# Nanobody designs against an Abi-like protein from Bacteroidales

Target sequence: MTKTATTIDEQIDLLKERGLTIQDEHKAREILLDIGYYRLGFYLFPFEKSFPNLSNRTHDYFPGATFEDAVNLYYFDFDLRLLLLRYLTRIEIAFCTALVYNLSNKYNSNSGYSENS

Starting nanobody, numbered sequentially along the chain: DVQLQESGGGSVQAGGSLTLSCTASGLVFLIAMMGWYRQAPGKERELIATILSNGKTLYKDSVQGRFIITRDNTGDNTKSTVTLQMNRLKPEDTAVYYCNTFIALPYAVTWGQGTRVTVSS

Co-folded model of the target and the binder:
């Protein structure tokens, strides 16, 4: 990621200079205001010519890559995170329920050692 | 984790066709992009074609119109297969071709073992 572009217009100009196609610039401005350049950068990285090399990273984009491609990756990841959060929440509740049950039984028994695993 | 199994390489005369196949198994529902890179002797590995989870495709200009990438998932979503149909092959297409999968979060890139393609004039 670069620290040189601070305004939305500068961000758009920089992306275009680096070879990224932006199909709808007005929409792109809205998306940059909403998501942010830094966060979108995660989803622009796989379209860089140097991808996945982190040590000699260039910031030039593969020809044919578009701003909208990165946005689609963002929404893919966003939707996946929501799905995983739903299932992780169910796992957390089940784990905490089992933990409370086992601790309550062990704590209240005051008898004999039980094996912890 | 994602495991990759590649097939389909070999030798062909210029103008011929080959089909490469790569099947991913494991945590395939996390895969945001699948694609093909190639590496010719003395050159860096370069992206040839990629397909996003929504079906959008991107091609290197030199293969546009000659190569076709497709992705197919099994009905139970335990495997995902990406296929590269390579037509009108040229000697400059000679390289080792690598299947690639990308998961954005957590960041993970998985490579196939490489499949040699040789195009003789």
């Amino acid at each position: 990621m670069t620290k040189t572009a601070t305004t939305i217009d500068e961000q758009i100009d920089l992306l275009k200079e680096r070879g990224l196609t932006i199909q709808d610039e007005h929409k792109a401005r809205e998306i940059l205001l909403d998501i942010g350049y830094y966060r979108l950068g995660f989803y622009l990285f796989p379209f860089e010519k140097s991808f996945p090399n982190l040590s000699n990273r260039t910031h030039d984009y593969f020809p044919g890559a578009t701003f909208e491609d990165a946005v689609n990756l963002y929404y893919f990841d966003f939707d996946l995170r929501l799905l995983l959060l739903r299932y992780l929440t169910r796992i957390e509740i089940a784990f905490c329920t089992a933990l409370v049950y086992n601790l309550s039984n062990k704590y209240n028994s005051n008898s004999g050692y039980s094996e912890n695993s | 984790d994602v495991q990759l199994q590649e097939s389909g390489g070999g030798s062909v005369q210029a103008g011929g066709s080959l089909t490469l196949s790569c099947t991913a198994s494991g945590l395939v529902f996390l895969i945001a992009m699948m694609g093909w890179y190639r590496q010719a002797p003395g050159k860096e590995r370069e992206l040839i074609a990629t397909i996003l989870s929504n079906g959008k495709t991107l091609y290197k200009d030199s293969v546009q119109g000659r190569f076709i990438i497709t992705r197919d998932n099994t009905g139970d979503n335990t495997k995902s297969t990406v296929t590269l149909q390579m037509n009108r092959l040229k000697p400059e297409d000679t390289a080792v071709y690598y299947c690639n999968t990308f998961i954005a979060l957590p960041y993970a890139v998985t490579w196939g073992q490489g499949t040699r393609v040789t195009v003789s004039s």

None of these binders was made or assayed, so every structure and binding effect here is a prediction.

## 1. L105M and Y107I

Given L105M and Y107I in CDR3, the model expected binding to be essentially unaltered. Binder L105 had rested against target D77 and R81, whereas the more flexible methionine lay against F42, Y43 and D77. Isoleucine kept the contact that Y107 had made with target F45, and framework Y37 picked up target F51. One set of nonpolar contacts seemed to have been traded for a comparable one. The starting design remained the template.

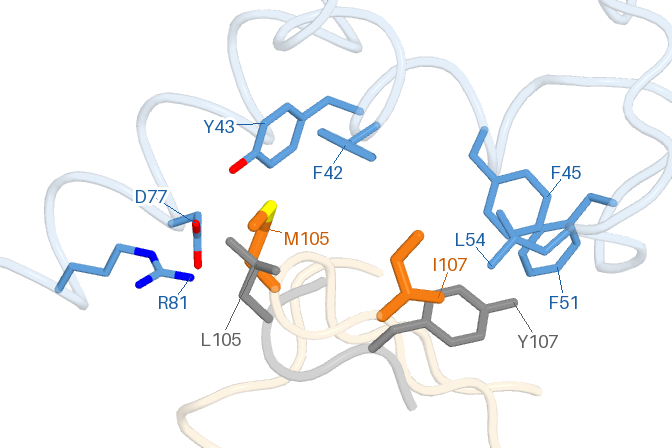
L105M and Y107I near target F42, Y43, F45, D77 and R81, with old side chains in gray, new ones in orange and target residues in blue. In every panel, a dashed line is a polar contact in that particular model; some don't hold up in repeat predictions, and the text doesn't count them.

## 2. L52R

With L52R in CDR2, predicted binding came out far weaker than for the template. The leucine had sat against the ring of target F47, and with arginine the model could not place the binder reliably. Target D69 was nearby and might have offered a salt bridge, but the long side chain and its bulky charged tip may not have fitted this partly hydrophobic spot. L52 was kept.

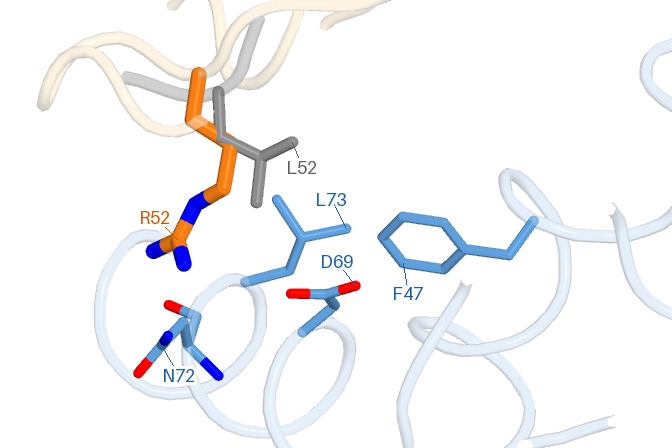
L52R laid onto the template's pose, with target F47, D69, N72 and L73.

## 3. S53A and K56I

The predicted outcome of S53A and K56I, both in CDR2, was a less stable complex. In the template, S53 touched target F76, and K56 lay against target D69 and formed a salt bridge with it. The variant had no dependable pose. Isoleucine cannot pair with a carboxylate, so losing the salt bridge was a plausible cause, although the two mutations were not separated. Neither was carried forward.

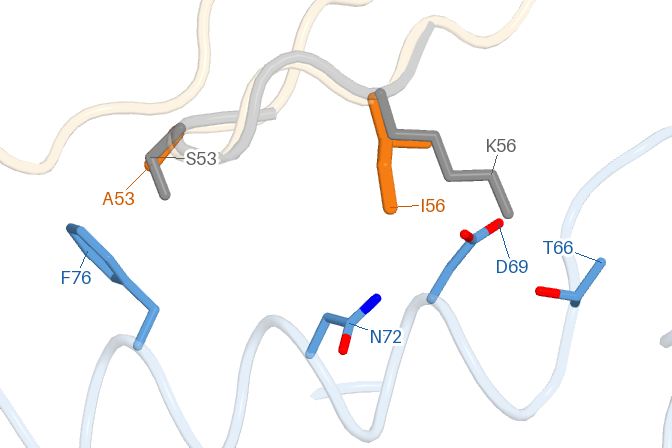
S53A and K56I laid onto the template's pose, with target T66, D69, N72 and F76.

## 4. L52E

Swapped into the template, L52E did not appreciably alter predicted binding. The glutamate gave up leucine's contact with target F47, leaned on L73 and brought its negative charge close to D69. Elsewhere, binder M33 lost target L73 and binder Y107 gained target F42. Charge pairing would have favored arginine over glutamate here, the reverse of the results, so side-chain length and fit may have mattered more. The template kept L52.

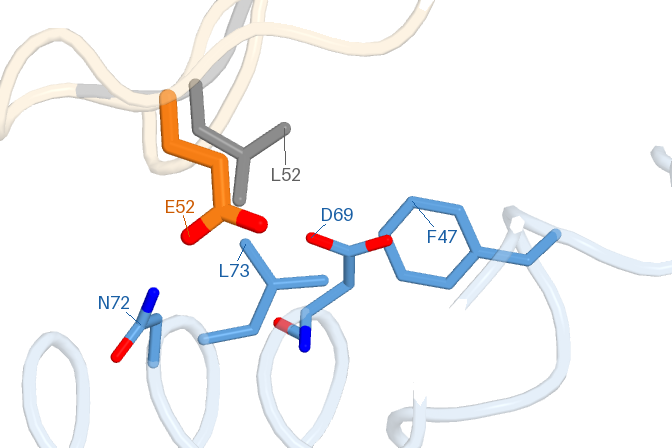
L52E among target F47, D69, N72 and L73.

## 5. Y59L

Given Y59L in CDR2, the model expected much the same binding. The tyrosine had only grazed target F62, and the leucine made no consistent contact with the target. There was apparently little to lose at this position, and the template was unchanged.

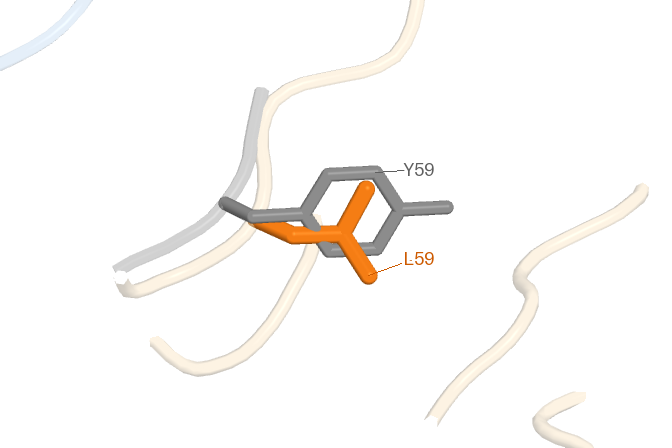
Y59L, with no target residue close enough to be drawn.

## 6. I31E

With I31E in CDR1, computed binding came out about equal to the template's. Both side chains merely brushed target F76, so the new charge could probably stay in solvent. Binder F102, A104 and L105 gained contacts with target L73, D77 and L80, respectively, while binder M33 lost L73. These shifts brought no net benefit, and I31 stayed.

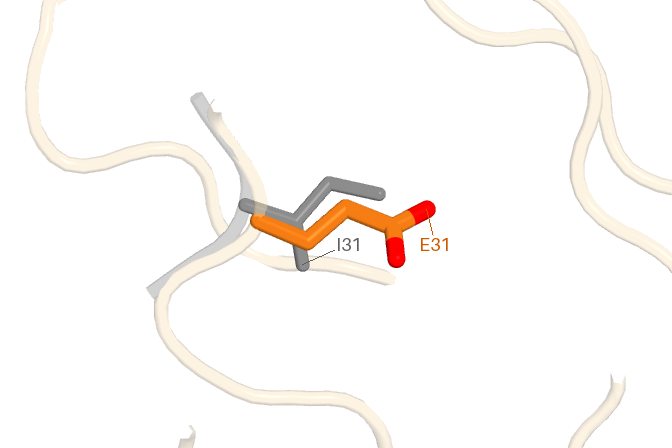
I31E, with no target residue near enough to appear.

## 7. L30R and F102W

Together, L30R in CDR1 and F102W in CDR3 were predicted to stabilize the complex. L30 had rested on target L80, while the arginine only skimmed F76 and L80. Tryptophan kept the phenylalanine's partners, target P46 and F51, but offered them a broader ring. Binder A104 gained target F76 and L105 gained L80, whereas Y107 lost F45 and V109 lost P52.

A larger aromatic face suits proline and phenylalanine, and arginine suits an exposed edge, but the gain could not be assigned to either mutation alone. This design became the template.

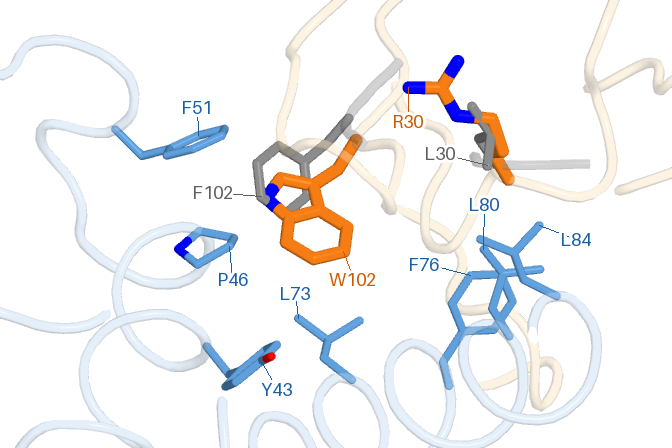
L30R and F102W, with target residues including P46, F51, F76 and L80.

## 8. L58V

Swapped into the new template, L58V in CDR2 impaired predicted binding. The leucine had nestled among target F47 and the loop residues F62, G64 and A65. Valine made only glancing contact with F62, P63 and D69. It is just as nonpolar in character but one carbon shorter, which suggested that this pocket needed leucine's reach. L58 was retained.

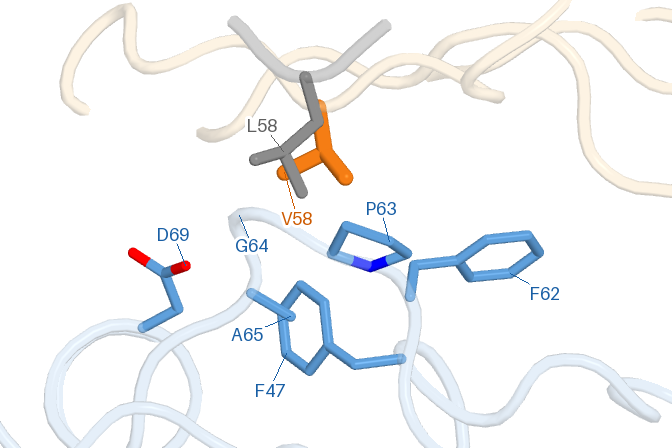
L58V beside target F47, F62, P63, G64, A65 and D69.

## 9. Y107W

Given Y107W in CDR3, the model expected improved binding. In the current template, Y107 had no lasting contact with the target. The tryptophan lay against target F42, Y43 and D77 and formed a hydrogen bond to D77. Binder Y37 also gained a hydrogen bond to the backbone of target F51, and V109 regained P52, although L105 lost R81.

Indole combines a wide nonpolar surface with an NH donor, which probably suited this patch of aromatic rings beside an acid. The mutation joined L30R and F102W in the template.

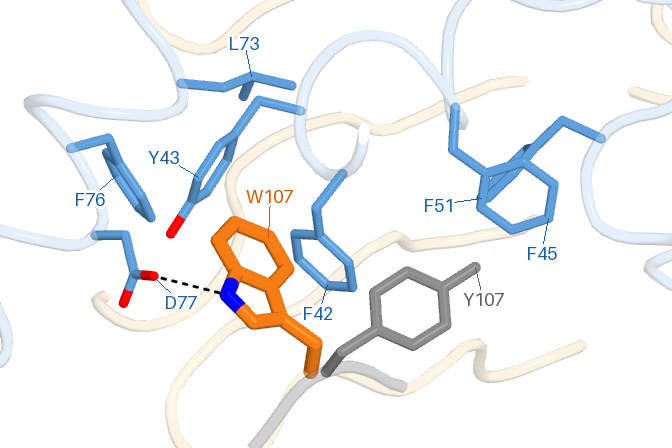
Y107W with target residues including F42, Y43, F45 and D77.

## 10. R30K

With R30K in CDR1, modelled binding was on a par with the template's. Lysine, like arginine, made only light contact with target F76 and L80. The two long, positive side chains appeared interchangeable at this rim position, and R30 stayed.

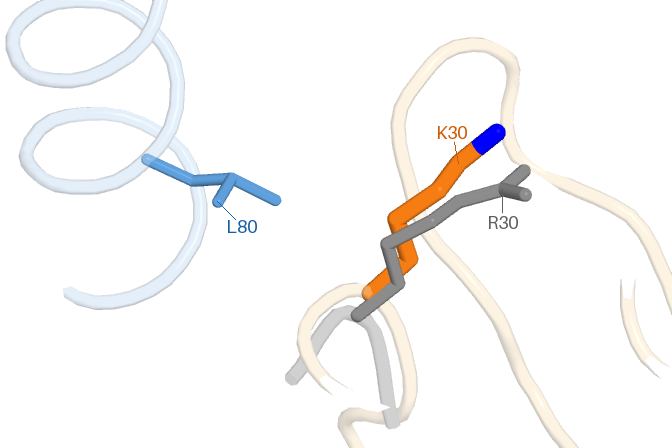
R30K near target L80.

## 11. L58N

The computed outcome of L58N in CDR2 was a destabilized complex. Leucine's contacts with target F47, F62, G64 and A65 disappeared, and the asparagine only brushed Q23, T66 and D69. The disturbance spread: binder L52 moved from target F47 to N72, M33 lost P46, and Y37 lost its hydrogen bond to the F51 backbone.

Together with the valine result, this suggested that position 58 needed both length and hydrophobicity to anchor the binder. The template kept its leucine.

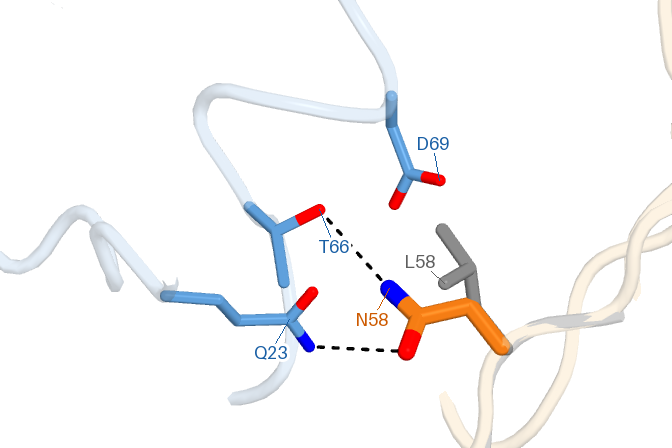
L58N, with the old binder laid onto the new pose, near target Q23, T66 and D69.

## 12. S53K

Swapped into the template, S53K in CDR2 boosted predicted binding. Both serine and lysine touched target F76, but lysine can lay a longer hydrocarbon stem along the ring and hold a positive charge near it. Further away, binder Y37 gained side-chain contact with target F51, R45 with P52, and W102 with F45. The hydrogen bonds from binder Y37 to target F51 and from W107 to D77 were lost, as was the contact of V109 with P52.

Better coverage of F76 or a small reseating of the binder might have explained the gain. This design became the template.

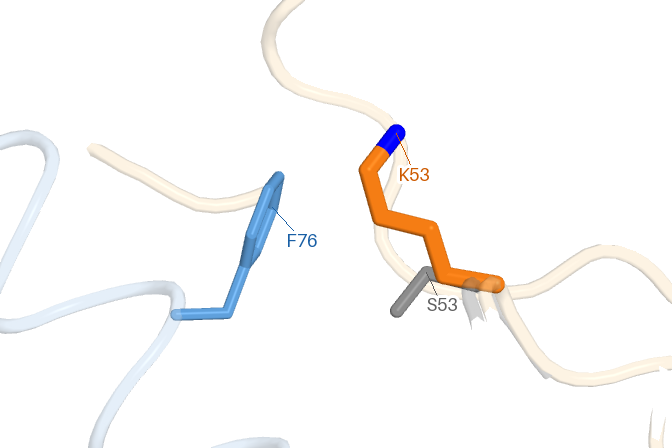
S53K next to target F76.

## 13. F29I and I31W

Given F29I and I31W in CDR1, the model expected greatly diminished binding. F29 had lightly touched target F76 and L80, and I31 had grazed F76. The variant could not be positioned with confidence. Such marginal contacts did not explain so large a loss. A branched residue at 29 or a bulky one at 31 might have distorted the loop, but their effects were not separated. Both were discarded.

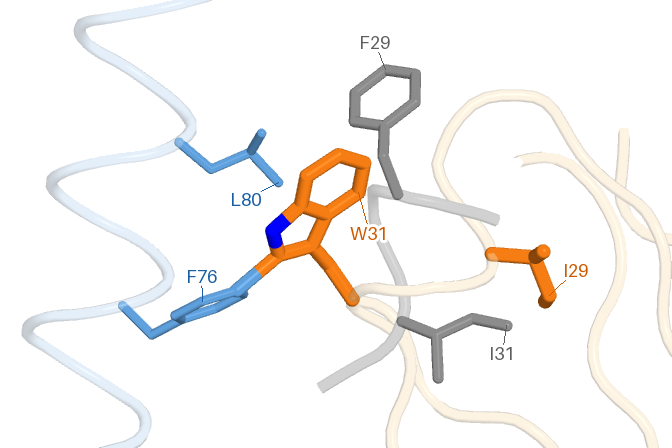
F29I and I31W, with target F76 and L80.

## 14. Y59W and L105V

With Y59W in CDR2 and L105V in CDR3, predicted binding came out level with the template's. Tryptophan skimmed target F62 just as tyrosine had. Valine kept L105's backbone hydrogen bond to target D77 and its contacts with R81 and L84, and added L80. Binder K60 lost target F62. A main-chain hydrogen bond needs no particular side chain, which may have helped position 105 accept a smaller residue. The template was unchanged.

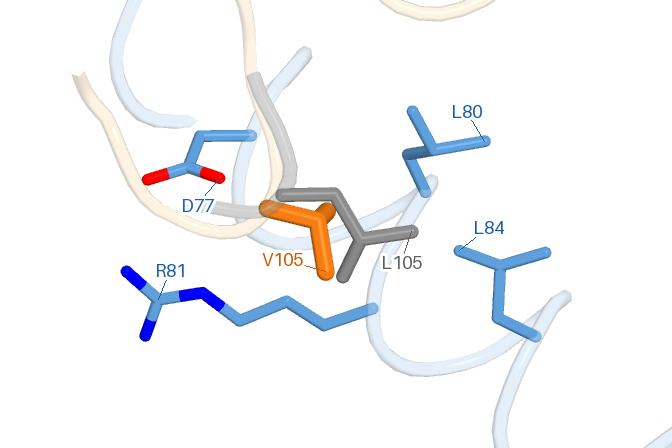
L105V beside target D77, L80, R81 and L84.

## 15. F29M and R30K

In the model, F29M and R30K in CDR1 left the stability of the complex about where it was. Both positions stayed in faint contact with target F76 and L80. As R30K had been neutral before, methionine appeared to be an adequate nonpolar substitute for F29. Neither mutation was adopted.

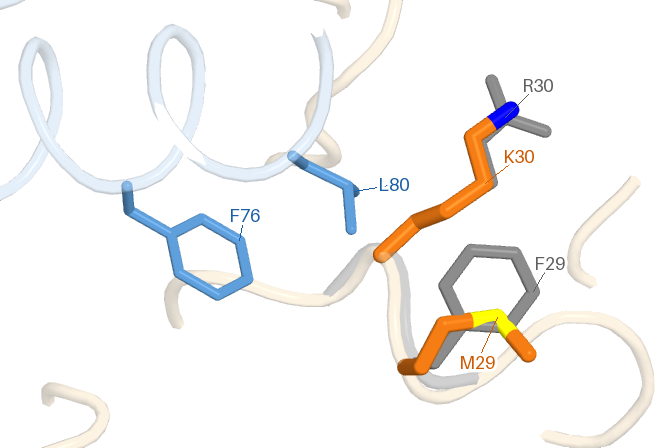
F29M and R30K near target F76 and L80.

## 16. F29N

Swapped into the template, F29N in CDR1 weakened predicted binding. Asparagine grazed target F76 and L80 much as phenylalanine had, so the local contacts did not account for the result. Binder W107 gained target F76 and a hydrogen bond to D77, and V109 regained P52. However, the contacts that had arrived with S53K were lost: binder Y37 with target F51, R45 with P52, and W102 with F45.

A sizable nonpolar residue at 29 may have supported CDR1 and, through it, the binder's seating. F29 was kept.

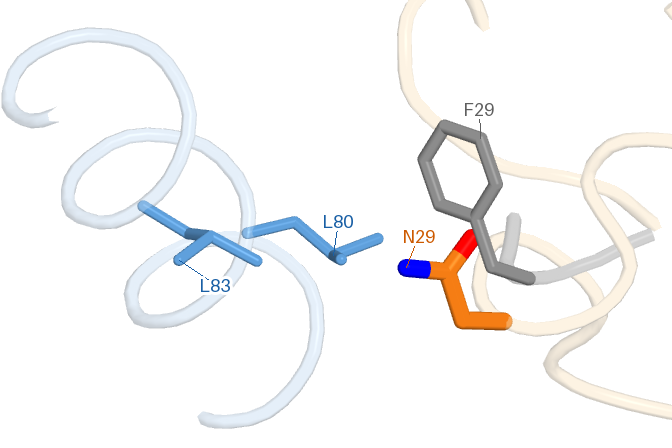
F29N with target L80 and L83.

## 17. A32Y and M33K

The model expected A32Y and M33K in CDR1 to diminish binding severely. A32 had sat against target F76, and M33 had reached among P46, F47 and L73. No trustworthy pose emerged for the variant. Tyrosine may have been too large for the alanine's space, and lysine would have put a charge into a hydrophobic cluster. Either or both could have been responsible, and the template was retained.

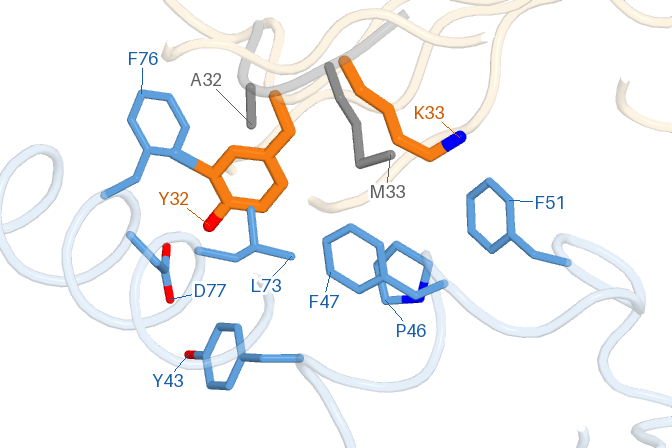
A32Y and M33K, with target residues including P46, F47, L73 and F76.

## 18. I31L

With I31L in CDR1, computed binding roughly matched the template's. Leucine touched target F76 as lightly as isoleucine had. Like the earlier glutamate, it suggested that position 31 contributed little directly to the interface. I31 stayed.

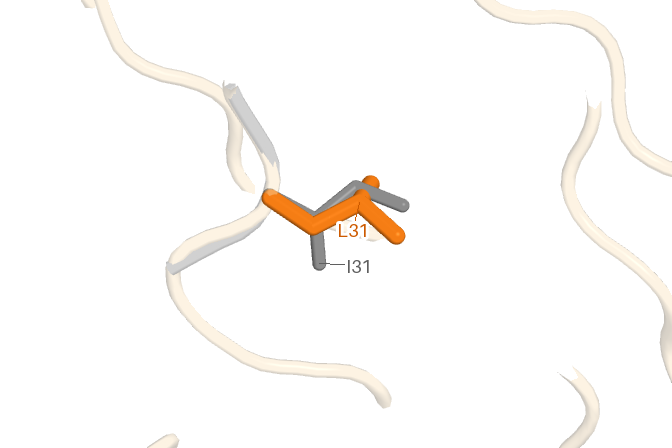
I31L, with no target residue within drawing distance.

## 19. F29Y and I31T

The predicted outcome of F29Y and I31T in CDR1 was a complex of about the same stability. Tyrosine settled against target L80, where phenylalanine had only brushed F76 and L80, and threonine remained at the fringe of F76. Keeping an aromatic ring at 29 probably preserved that residue's role, but the firmer contact brought no evident gain. Neither mutation was carried forward.

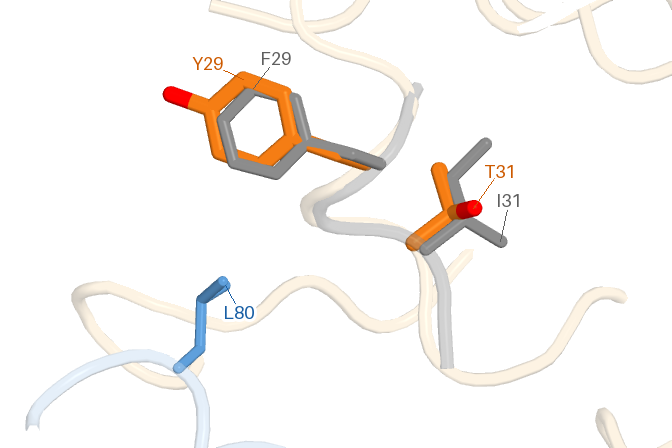
F29Y and I31T near target L80.

## The final design

The best design was the twelfth, carrying L30R, S53K, F102W and Y107W. It was predicted to bind far better than the starting nanobody, and its interface was modelled with confidence.

Final sequence: DVQLQESGGGSVQAGGSLTLSCTASGLVFRIAMMGWYRQAPGKERELIATILKNGKTLYKDSVQGRFIITRDNTGDNTKSTVTLQMNRLKPEDTAVYYCNTWIALPWAVTWGQGTRVTVSS

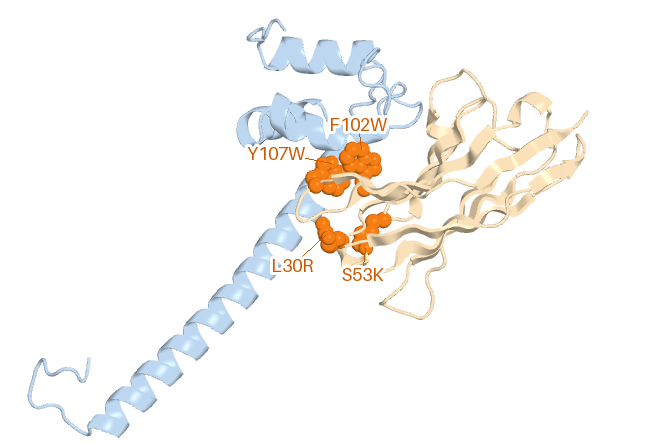
The final complex, with the target in pale blue, the binder in pale orange and the side chains that differ from the start as orange spheres.

## What the predictions favored against this target

The predictions favored broad nonpolar coverage of the target's exposed aromatic residues. In CDR3, tryptophan at 107 covered target F42, Y43, L73 and D77, and in the final model it hydrogen-bonded to the F42 backbone. Tryptophan at 102, introduced only alongside R30, covered target F45, P46 and F51. Position 105 accepted several aliphatic side chains, and in the final design its backbone bonded to target D77. Binder Y37, R45, V109 and W111 extended the interface over target F51 and P52.

In CDR2, leucine was favored at 58, filling the pocket formed by target F47, F62, G64 and A65. Lysine was preferred to serine at 53, beside target F76. Binder K56 paired with target D69 and appeared worth preserving, though it was never changed alone. In CDR1, the best design kept a small residue at 32 against target F76 and methionine at 33 among P46, F47 and L73. Position 29 tolerated methionine or tyrosine in place of phenylalanine, while the substitutions tried at 59, lysine at 30, and glutamate, leucine or threonine at 31 made little difference.

The predictions argued against a shorter or polar residue at 58, asparagine at 29, and arginine at 52 despite the nearby acid. They also disfavored three pairs whose members were not tested separately: S53A with K56I, F29I with I31W, and A32Y with M33K.